Antibody Fv designs against a DUF4440 domain-containing protein from Sorangium cellulosum

Target sequence: MKALTTTDFLIYENGKILNNDSLIDIISGSPYTKVTYSFENFTINVDNNSGSIRYSNHGEFVKDDASVITRDWLESATFKKVGDEWKLDFIHSTVKK

Starting Fv, each chain numbered sequentially: VH: QVQLVQSGAEVKKPGASVKVSCKASGYNFTSSDLSWVRQAPGQGLEWMGVIFPGGLTNYAQKLQGRVTMTTDTSTSTAYMELRSLRSDDTAVYYCARERWWSFDVWGQGTTVTVSS VL: DIQMTQSPSSLSASVGDRVTITCRASEDILDYLSWYQQKPGKAPKLLIYAAFFLKTGVPSRFSGSGSGTDFTLTISSLQPEDFATYYCQQADEGYTFGQGTKLEIK

A model of the two together, with the target as the first chain:
Amino acid sequence: MKALTTTDFLIYENGKILNNDSLIDIISGSPYTKVTYSFENFTINVDNNSGSIRYSNHGEFVKDDASVITRDWLESATFKKVGDEWKLDFIHSTVKK
Amino acid sequence: QVQLVQSGAEVKKPGASVKVSCKASGYNFTSSDLSWVRQAPGQGLEWMGVIFPGGLTNYAQKLQGRVTMTTDTSTSTAYMELRSLRSDDTAVYYCARERWWSFDVWGQGTTVTVSS
Amino acid sequence: DIQMTQSPSSLSASVGDRVTITCRASEDILDYLSWYQQKPGKAPKLLIYAAFFLKTGVPSRFSGSGSGTDFTLTISSLQPEDFATYYCQQADEGYTFGQGTKLEIK
Repeated sequence: MKALTTTDFLIYENGKILNNDSLIDIISGSPYTKVTYSFENFTINVDNNSGSIRYSNHGEFVKDDASVITRDWLESATFKKVGDEWKLDFIHSTVKK
Repeated sequence: QVQLVQSGAEVKKPGASVKVSCKASGYNFTSSDLSWVRQAPGQGLEWMGVIFPGGLTNYAQKLQGRVTMTTDTSTSTAYMELRSLRSDDTAVYYCARERWWSFDVWGQGTTVTVSS
Repeated sequence: DIQMTQSPSSLSASVGDRVTITCRASEDILDYLSWYQQKPGKAPKLLIYAAFFLKTGVPSRFSGSGSGTDFTLTISSLQPEDFATYYCQQADEGYTFGQGTKLEIK
């Protein structure tokens, strides 16, 4: 189960709002043959019941002709404790140009 | 098959409001954004705004304050209301589903004529 | 706002011609660019998304290329049904259409 997120999970990306169903639709309808993400430059703050992270995200997208497009994002996320599990609550992502 | 079917043509006077409906079928209505795009006679396409699956909206700045976009998920229907109509609001109004940052399915269009 | 400028605004061509339409963004939009075909009295029809990918059912004579600020739609051998108005559209920040390119029969 993709139970890594809260029931109210959202992503804000470049003025778009995505939910879990939107994400699943994007992934399943992807025209790229391979997508790879790498994350770095973390800043993490955690309290008893909630936390936040900020990081850089680098993506590599392989087309059907084997050429590669890269994208970079600056992202932040919040997560909160639900029962004894930590779940992702919100991501804000902007394209780094 | 995925379809967007819009309500019929409207004739309005300046100062009135219009509400156009867009009924979706053939896909999970709650998984995709829906935008409204209009086209004045002889002119190009103008994006008006988007409603996201959760009901939040983002409107073109030009229309902020005059437009409201809503959905009824129980009927898979989207609505666009434009208030304080002016003659330059005369246009064909389209709803369009967004996938992969593009509008892959369009309604047939609704002609709105604003005449004094 | 990101402005999209198409060139030419109109052109005349014959069946069998190779046609090229360009679209220029005022800012780097990566590959968040799509192309639409619109015939009179009809809704626009998506041809190409992500600058490059052909929508299912669109003839292979249509192709898209470019990234960043400069994009091209090419029709390799023009057919009678291709006479229409073509629009590009960016989706990097909000949505903006180009002003259109009318392709007419010569």

All structures and binding outcomes here were predicted by computation, not measured.

Design 1. Heavy-chain p.Leu56Ile/p.Asn58Gln in CDR-H2 came with light-chain p.Phe52Thr in CDR-L2. Leu56 had rested on target Ile17 and Phe52 on target Lys63, while Asn58 had no stable contact. The design was a better predicted binder than the start and became the running best. Ile56 stayed on Ile17, Gln58 grazed target Gly15, and Thr52 hydrogen-bonded to Lys63. A hydroxyl may suit that lysine, though no mutation was isolated.

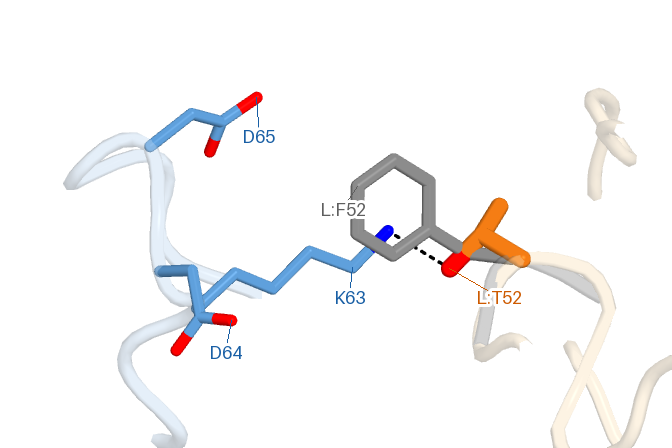
Light-chain p.Phe52Thr beside target Lys63, Asp64 and Asp65, with the old side chain gray, the new one orange and target residues blue. In every panel, a dashed line is a polar contact in that particular model; the text goes by what most predictions agree on, which may be fewer bonds.

Design 2. Heavy-chain p.Ile56Trp and light-chain framework p.Tyr49Lys replaced residues lying against target Ile17 and Pro31, respectively. The pair came out far behind in the prediction. Trp56 covered target Leu10 and Ile17, and Lys49 bonded to the target Gly29 backbone, but heavy-chain Trp100 lost its backbone hydrogen bonds to target Ile26 and Gly29. Added bulk or lost proline packing may have unsettled the fit.

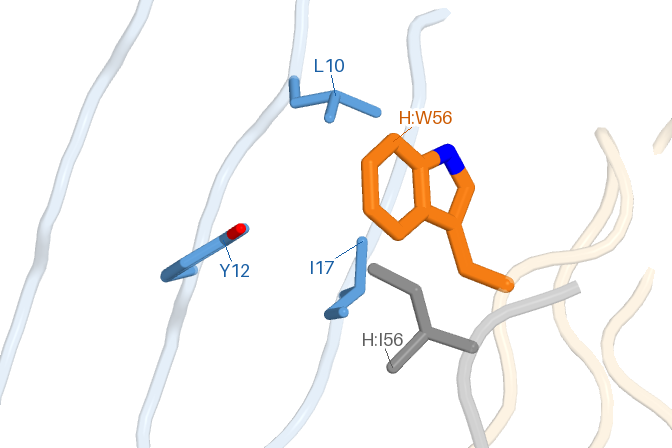
Heavy-chain p.Ile56Trp with target Leu10, Tyr12 and Ile17.

Design 3. Heavy-chain p.Asp33Gly (CDR-H1) and light-chain p.Asp92Leu (CDR-L3) removed salt bridges to target Lys16 and Lys97, respectively. The result was more likely to bind, by the model, and became the running best. Gly33 made no lasting contact and Leu92 only glancing ones. Heavy-chain Glu98 also left Lys16, but light-chain Ala91 and Tyr95 engaged it, and light-chain Glu27 paired with Lys97. Exposed salt bridges were apparently replaceable. Trp100 lost the same bonds as in design 2, so that loss alone hardly explained the earlier drop.

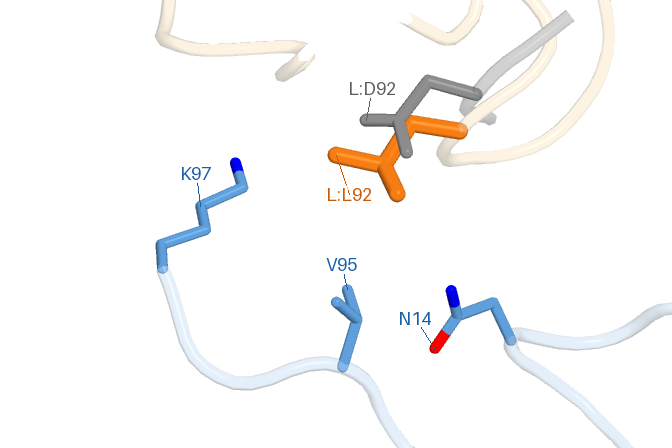
Light-chain p.Asp92Leu with target Asn14, Val95 and Lys97.

Design 4. Heavy-chain p.Thr30Ser (CDR-H1) and light-chain p.Ala91Ser (CDR-L3) altered residues whose backbones bonded to target Asn19 and Lys16, respectively. The prediction stayed about level, leaving the running best in place. Both bonds survived, as backbone contacts often do, and Ser30 added one to target Asp21.

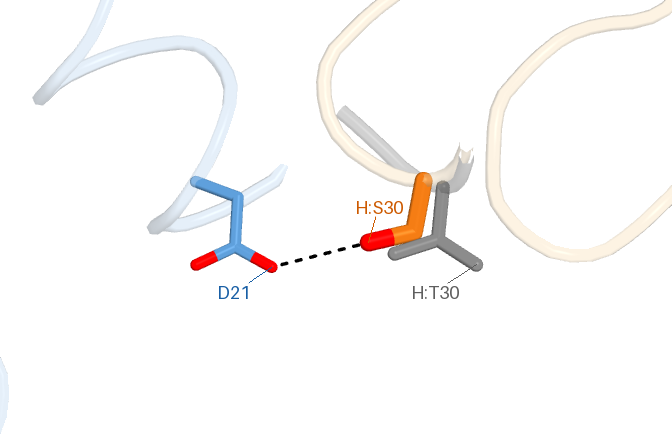
Heavy-chain p.Thr30Ser beside target Asp21.

Design 5. Heavy-chain p.Arg99Lys (CDR-H3) accompanied light-chain p.Asp31Ser/p.Tyr32Phe (CDR-L1). Arg99 had formed a salt bridge with target Asp25 and Asp31 with target Arg71, while Tyr32 brushed target Glu13, Asn14 and Arg71. This was a far poorer predicted binder. It could not be placed reliably on the target, so its contacts were unknown. Losing a charge and a hydroxyl near Arg71 was a possible cause.

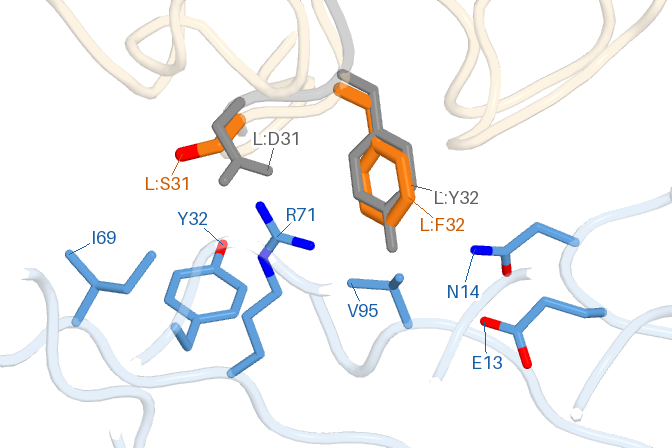
Light-chain p.Asp31Ser/p.Tyr32Phe with target Glu13, Asn14, Tyr32, Ile69, Arg71 and Val95.

Design 6. Heavy-chain p.Thr30Ser was tried alone, at the residue whose backbone held target Asn19. It was expected neither to help nor to hurt, and was not kept. The extra bond to target Asp21 reappeared, perhaps too exposed to water to matter.

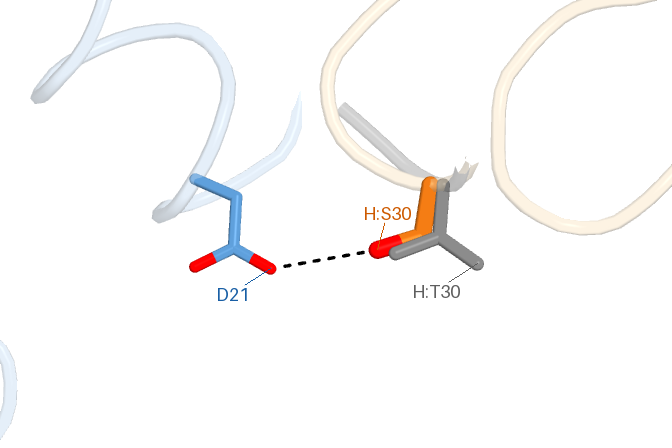
Heavy-chain p.Thr30Ser next to target Asp21.

Design 7. Heavy-chain p.Phe52Leu (CDR-H2) replaced a ring lying on target Lys16 and Ile17. It came out ahead in the prediction and became the running best. Leu52 packed against target Ile17 and Leu18. Heavy-chain Pro53 took over the Asn19 bond from Thr30, and heavy-chain Ser32 reached target Asp25. The smaller, branched side chain probably let the loops settle closer against this hydrophobic strand.

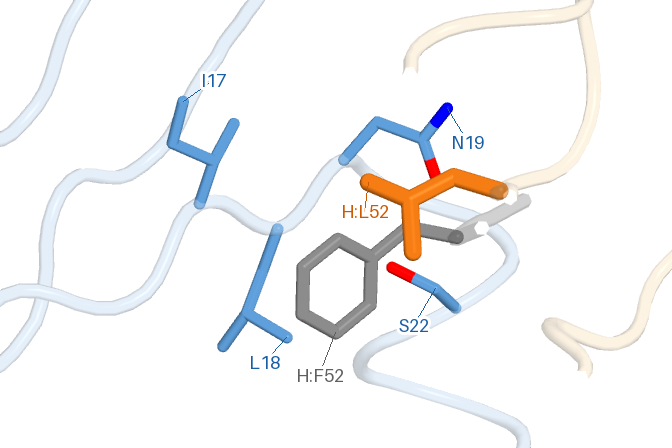
Heavy-chain p.Phe52Leu with target Ile17, Leu18, Asn19 and Ser22, the old binder superimposed on the new pose.

Design 8. Heavy-chain p.Leu52Phe/p.Trp101Tyr was combined with light-chain p.Leu30Ile (CDR-L1). Leu52 had touched target Ile17 and Leu18, Trp101 in CDR-H3 target Leu18 and Ile26, and Leu30 target Val95. The combination was less likely to bind, by the model, and was dropped. Ile30 kept Val95, Tyr101 moved to target Glu13 and Lys16, and Phe52 returned to Lys16 and Ile17. The Ser32 and Pro53 bonds vanished, suggesting that the reversion undid the previous gain.

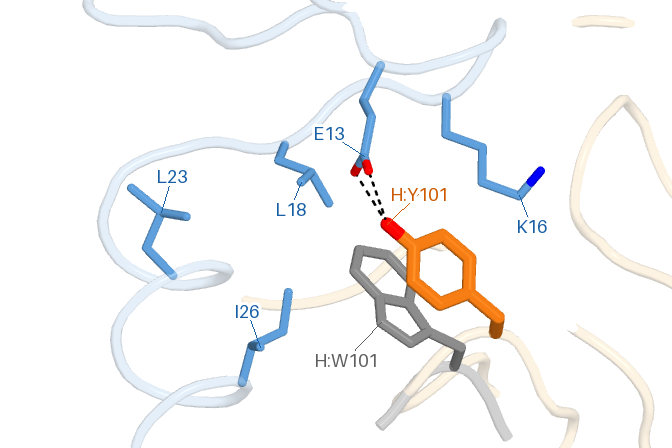
Heavy-chain p.Trp101Tyr with target Glu13, Lys16, Leu18, Leu23 and Ile26.

Design 9. Heavy-chain p.Leu52Phe, at the Ile17 and Leu18 contact, was paired with light-chain p.Phe53Met (CDR-L2), whose ring had covered target Pro31, Tyr32 and Lys63. Together they were expected to hurt greatly. Phe52 again lost Leu18, and Met53 held only Pro31. Weakened packing at two separate patches may have added up.

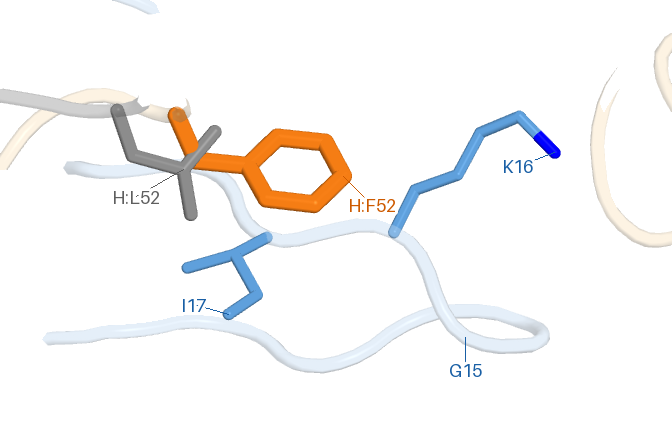
Heavy-chain p.Leu52Phe with target Gly15, Lys16 and Ile17, the old binder overlaid on the new pose.

Design 10. Light-chain p.Phe53Arg alone replaced the ring on target Pro31, Tyr32 and Lys63. It gave a poorer predicted binder. Arg53 kept Pro31, bonded to its backbone and formed a salt bridge with target Asp64, but lost the other two contacts. Aromatic packing seemed worth more here than added polar bonds.

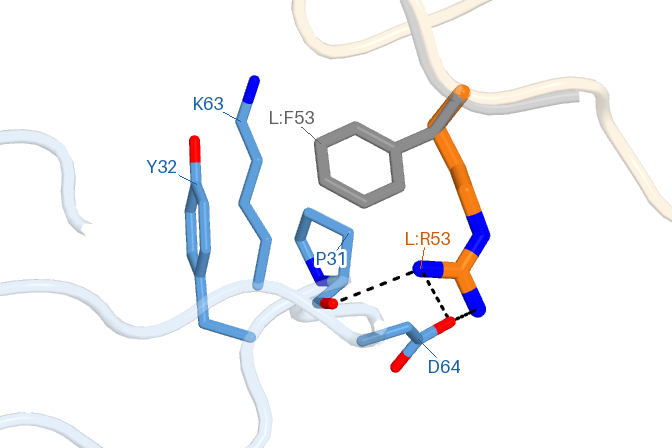
Light-chain p.Phe53Arg with target Pro31, Tyr32, Lys63 and Asp64.

Design 11. Heavy-chain p.Pro53Arg/p.Trp101Phe joined light-chain p.Phe53Met. Pro53 in CDR-H2 had contacted target Asn19, Asp21 and Ser22, Trp101 target Leu18 and Ile26, and Phe53 the Pro31 patch. The design fell behind in the prediction. Arg53 paired with Asp21 but approached the like charge of target Lys2, Phe101 lost Leu18, and Met53 lost target Tyr32. Any of these could have contributed.

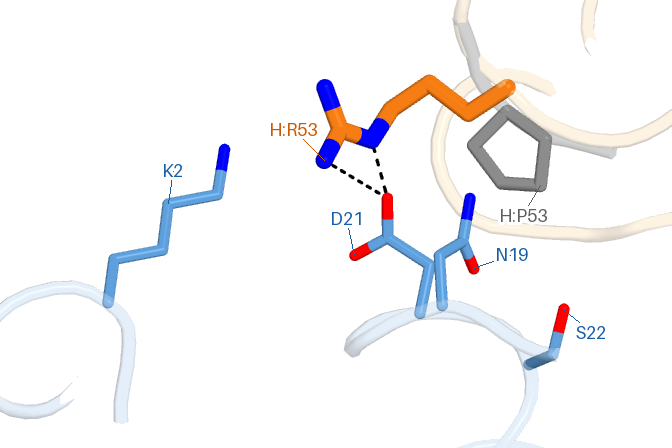
Heavy-chain p.Pro53Arg with target Lys2, Asn19, Asp21 and Ser22.

Design 12. Heavy-chain p.Trp101Tyr alone changed the ring on target Leu18 and Ile26. Predicted binding was essentially unchanged, and tryptophan stayed. Tyr101 kept Ile26 and hydrogen-bonded to target Glu13, possibly offsetting the loss of Leu18. This pointed to the other mutations as the trouble in design 8.

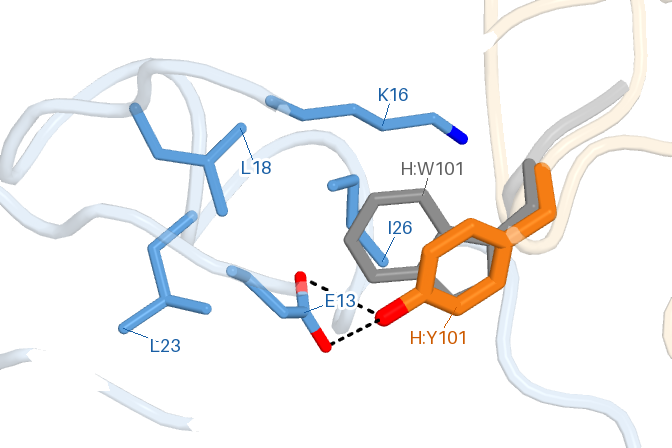
Heavy-chain p.Trp101Tyr among target Glu13, Lys16, Leu18, Leu23 and Ile26.

Design 13. Light-chain p.Asp28Ser/p.Asp31Glu/p.Tyr49Phe changed CDR-L1 and the framework. Asp28 had contacted target Lys97, Asp31 target Tyr32 and Arg71, and Tyr49 target Pro31. The design was about as likely to bind, by the model, and was set aside. Ser28 retained the backbone bond to Lys97, Phe49 stayed on Pro31, and Glu31 kept the Arg71 salt bridge while trading Tyr32 for target Ile69. The essential chemistry seemed preserved.

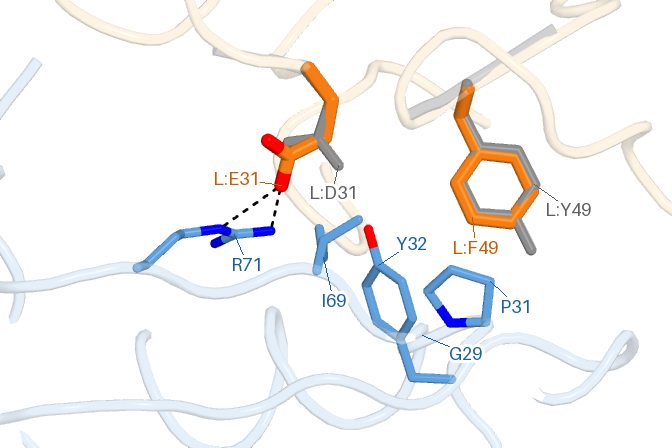
Light-chain p.Asp31Glu/p.Tyr49Phe with target Gly29, Pro31, Tyr32, Ile69 and Arg71.

Design 14. Heavy-chain p.Arg99Lys alone replaced the partner of target Asp25 and Gly29. It came out level in the prediction and was not carried forward. Lys99 kept those contacts, salt bridge included, and bonded to target Ser28. Either positive residue apparently served, making the light-chain mutations likelier culprits in design 5.

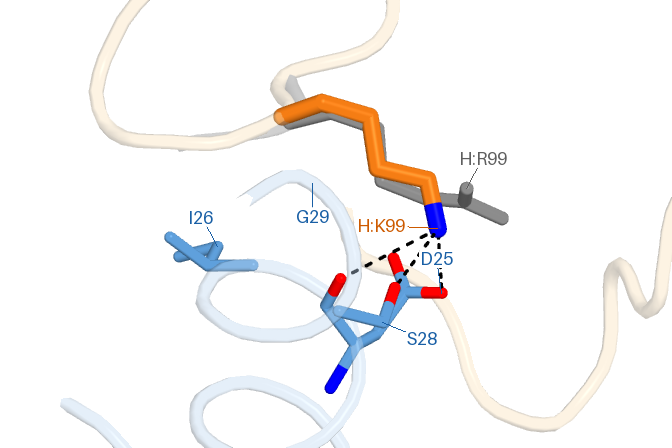
Heavy-chain p.Arg99Lys with target Asp25, Ile26, Ser28 and Gly29.

Design 15. Heavy-chain p.Ser31Leu/p.Ile56Phe/p.Glu98Asp touched all three heavy-chain CDRs. Ser31 had rested on target Asp21 and Glu98 on target Ile26, while Ile56 skimmed target Leu10, Ile17 and Asn19. The design was much less likely to bind, by the model. Leu31 lay against charged Asp21, Phe56 packed on Leu10 and Ile17, and Asp98 left Ile26 to graze target Asp25. Heavy-chain Arg99 and Trp100 each lost a bond to the target backbone. Mismatched chemistry or bulk may have disturbed CDR-H3, but the causes were not separated.

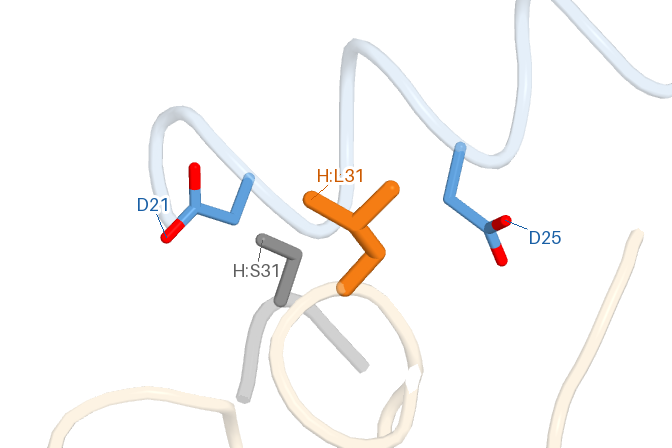
Heavy-chain p.Ser31Leu with target Asp21 and Asp25.

Design 7 was the best overall and a far better predicted binder than the start. It carried heavy-chain p.Asp33Gly/p.Phe52Leu/p.Leu56Ile/p.Asn58Gln and light-chain p.Phe52Thr/p.Asp92Leu, and its interface was modelled with confidence.

Final sequence: VH: QVQLVQSGAEVKKPGASVKVSCKASGYNFTSSGLSWVRQAPGQGLEWMGVILPGGITQYAQKLQGRVTMTTDTSTSTAYMELRSLRSDDTAVYYCARERWWSFDVWGQGTTVTVSS VL: DIQMTQSPSSLSASVGDRVTITCRASEDILDYLSWYQQKPGKAPKLLIYAATFLKTGVPSRFSGSGSGTDFTLTISSLQPEDFATYYCQQALEGYTFGQGTKLEIK

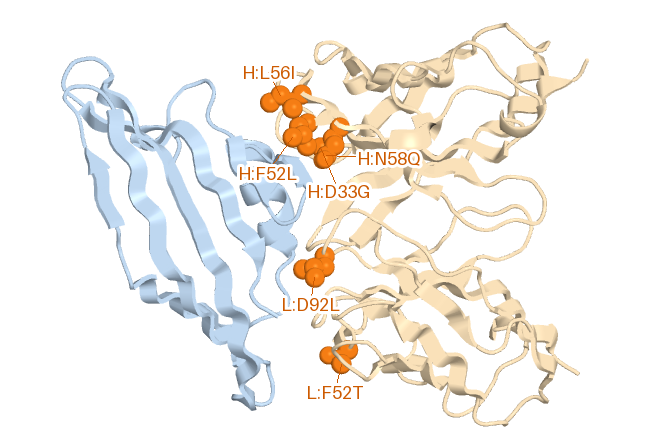
The whole final complex, with the target pale blue, the binder pale orange and side chains differing from the start as orange spheres.

The predictions favored leucine over phenylalanine at heavy-chain 52, against target Ile17 and Leu18, and phenylalanine at light-chain 53, over target Pro31, Tyr32 and Lys63. Heavy-chain Trp100, never varied, spanned the target surface from Ile26 to Tyr32. Tryptophan or tyrosine suited heavy-chain 101 on target Ile26, and arginine or lysine suited heavy-chain 99 at target Asp25. An acid at light-chain 31 facing target Arg71 and a ring at light-chain 49 on target Pro31 appeared worth keeping, whereas the acids at heavy-chain 33 and light-chain 92 were dispensable together. The predictions argued against trading packing for extra polar bonds at light-chain 53 and, on evidence from combined mutations only, against large aromatics at heavy-chain 56.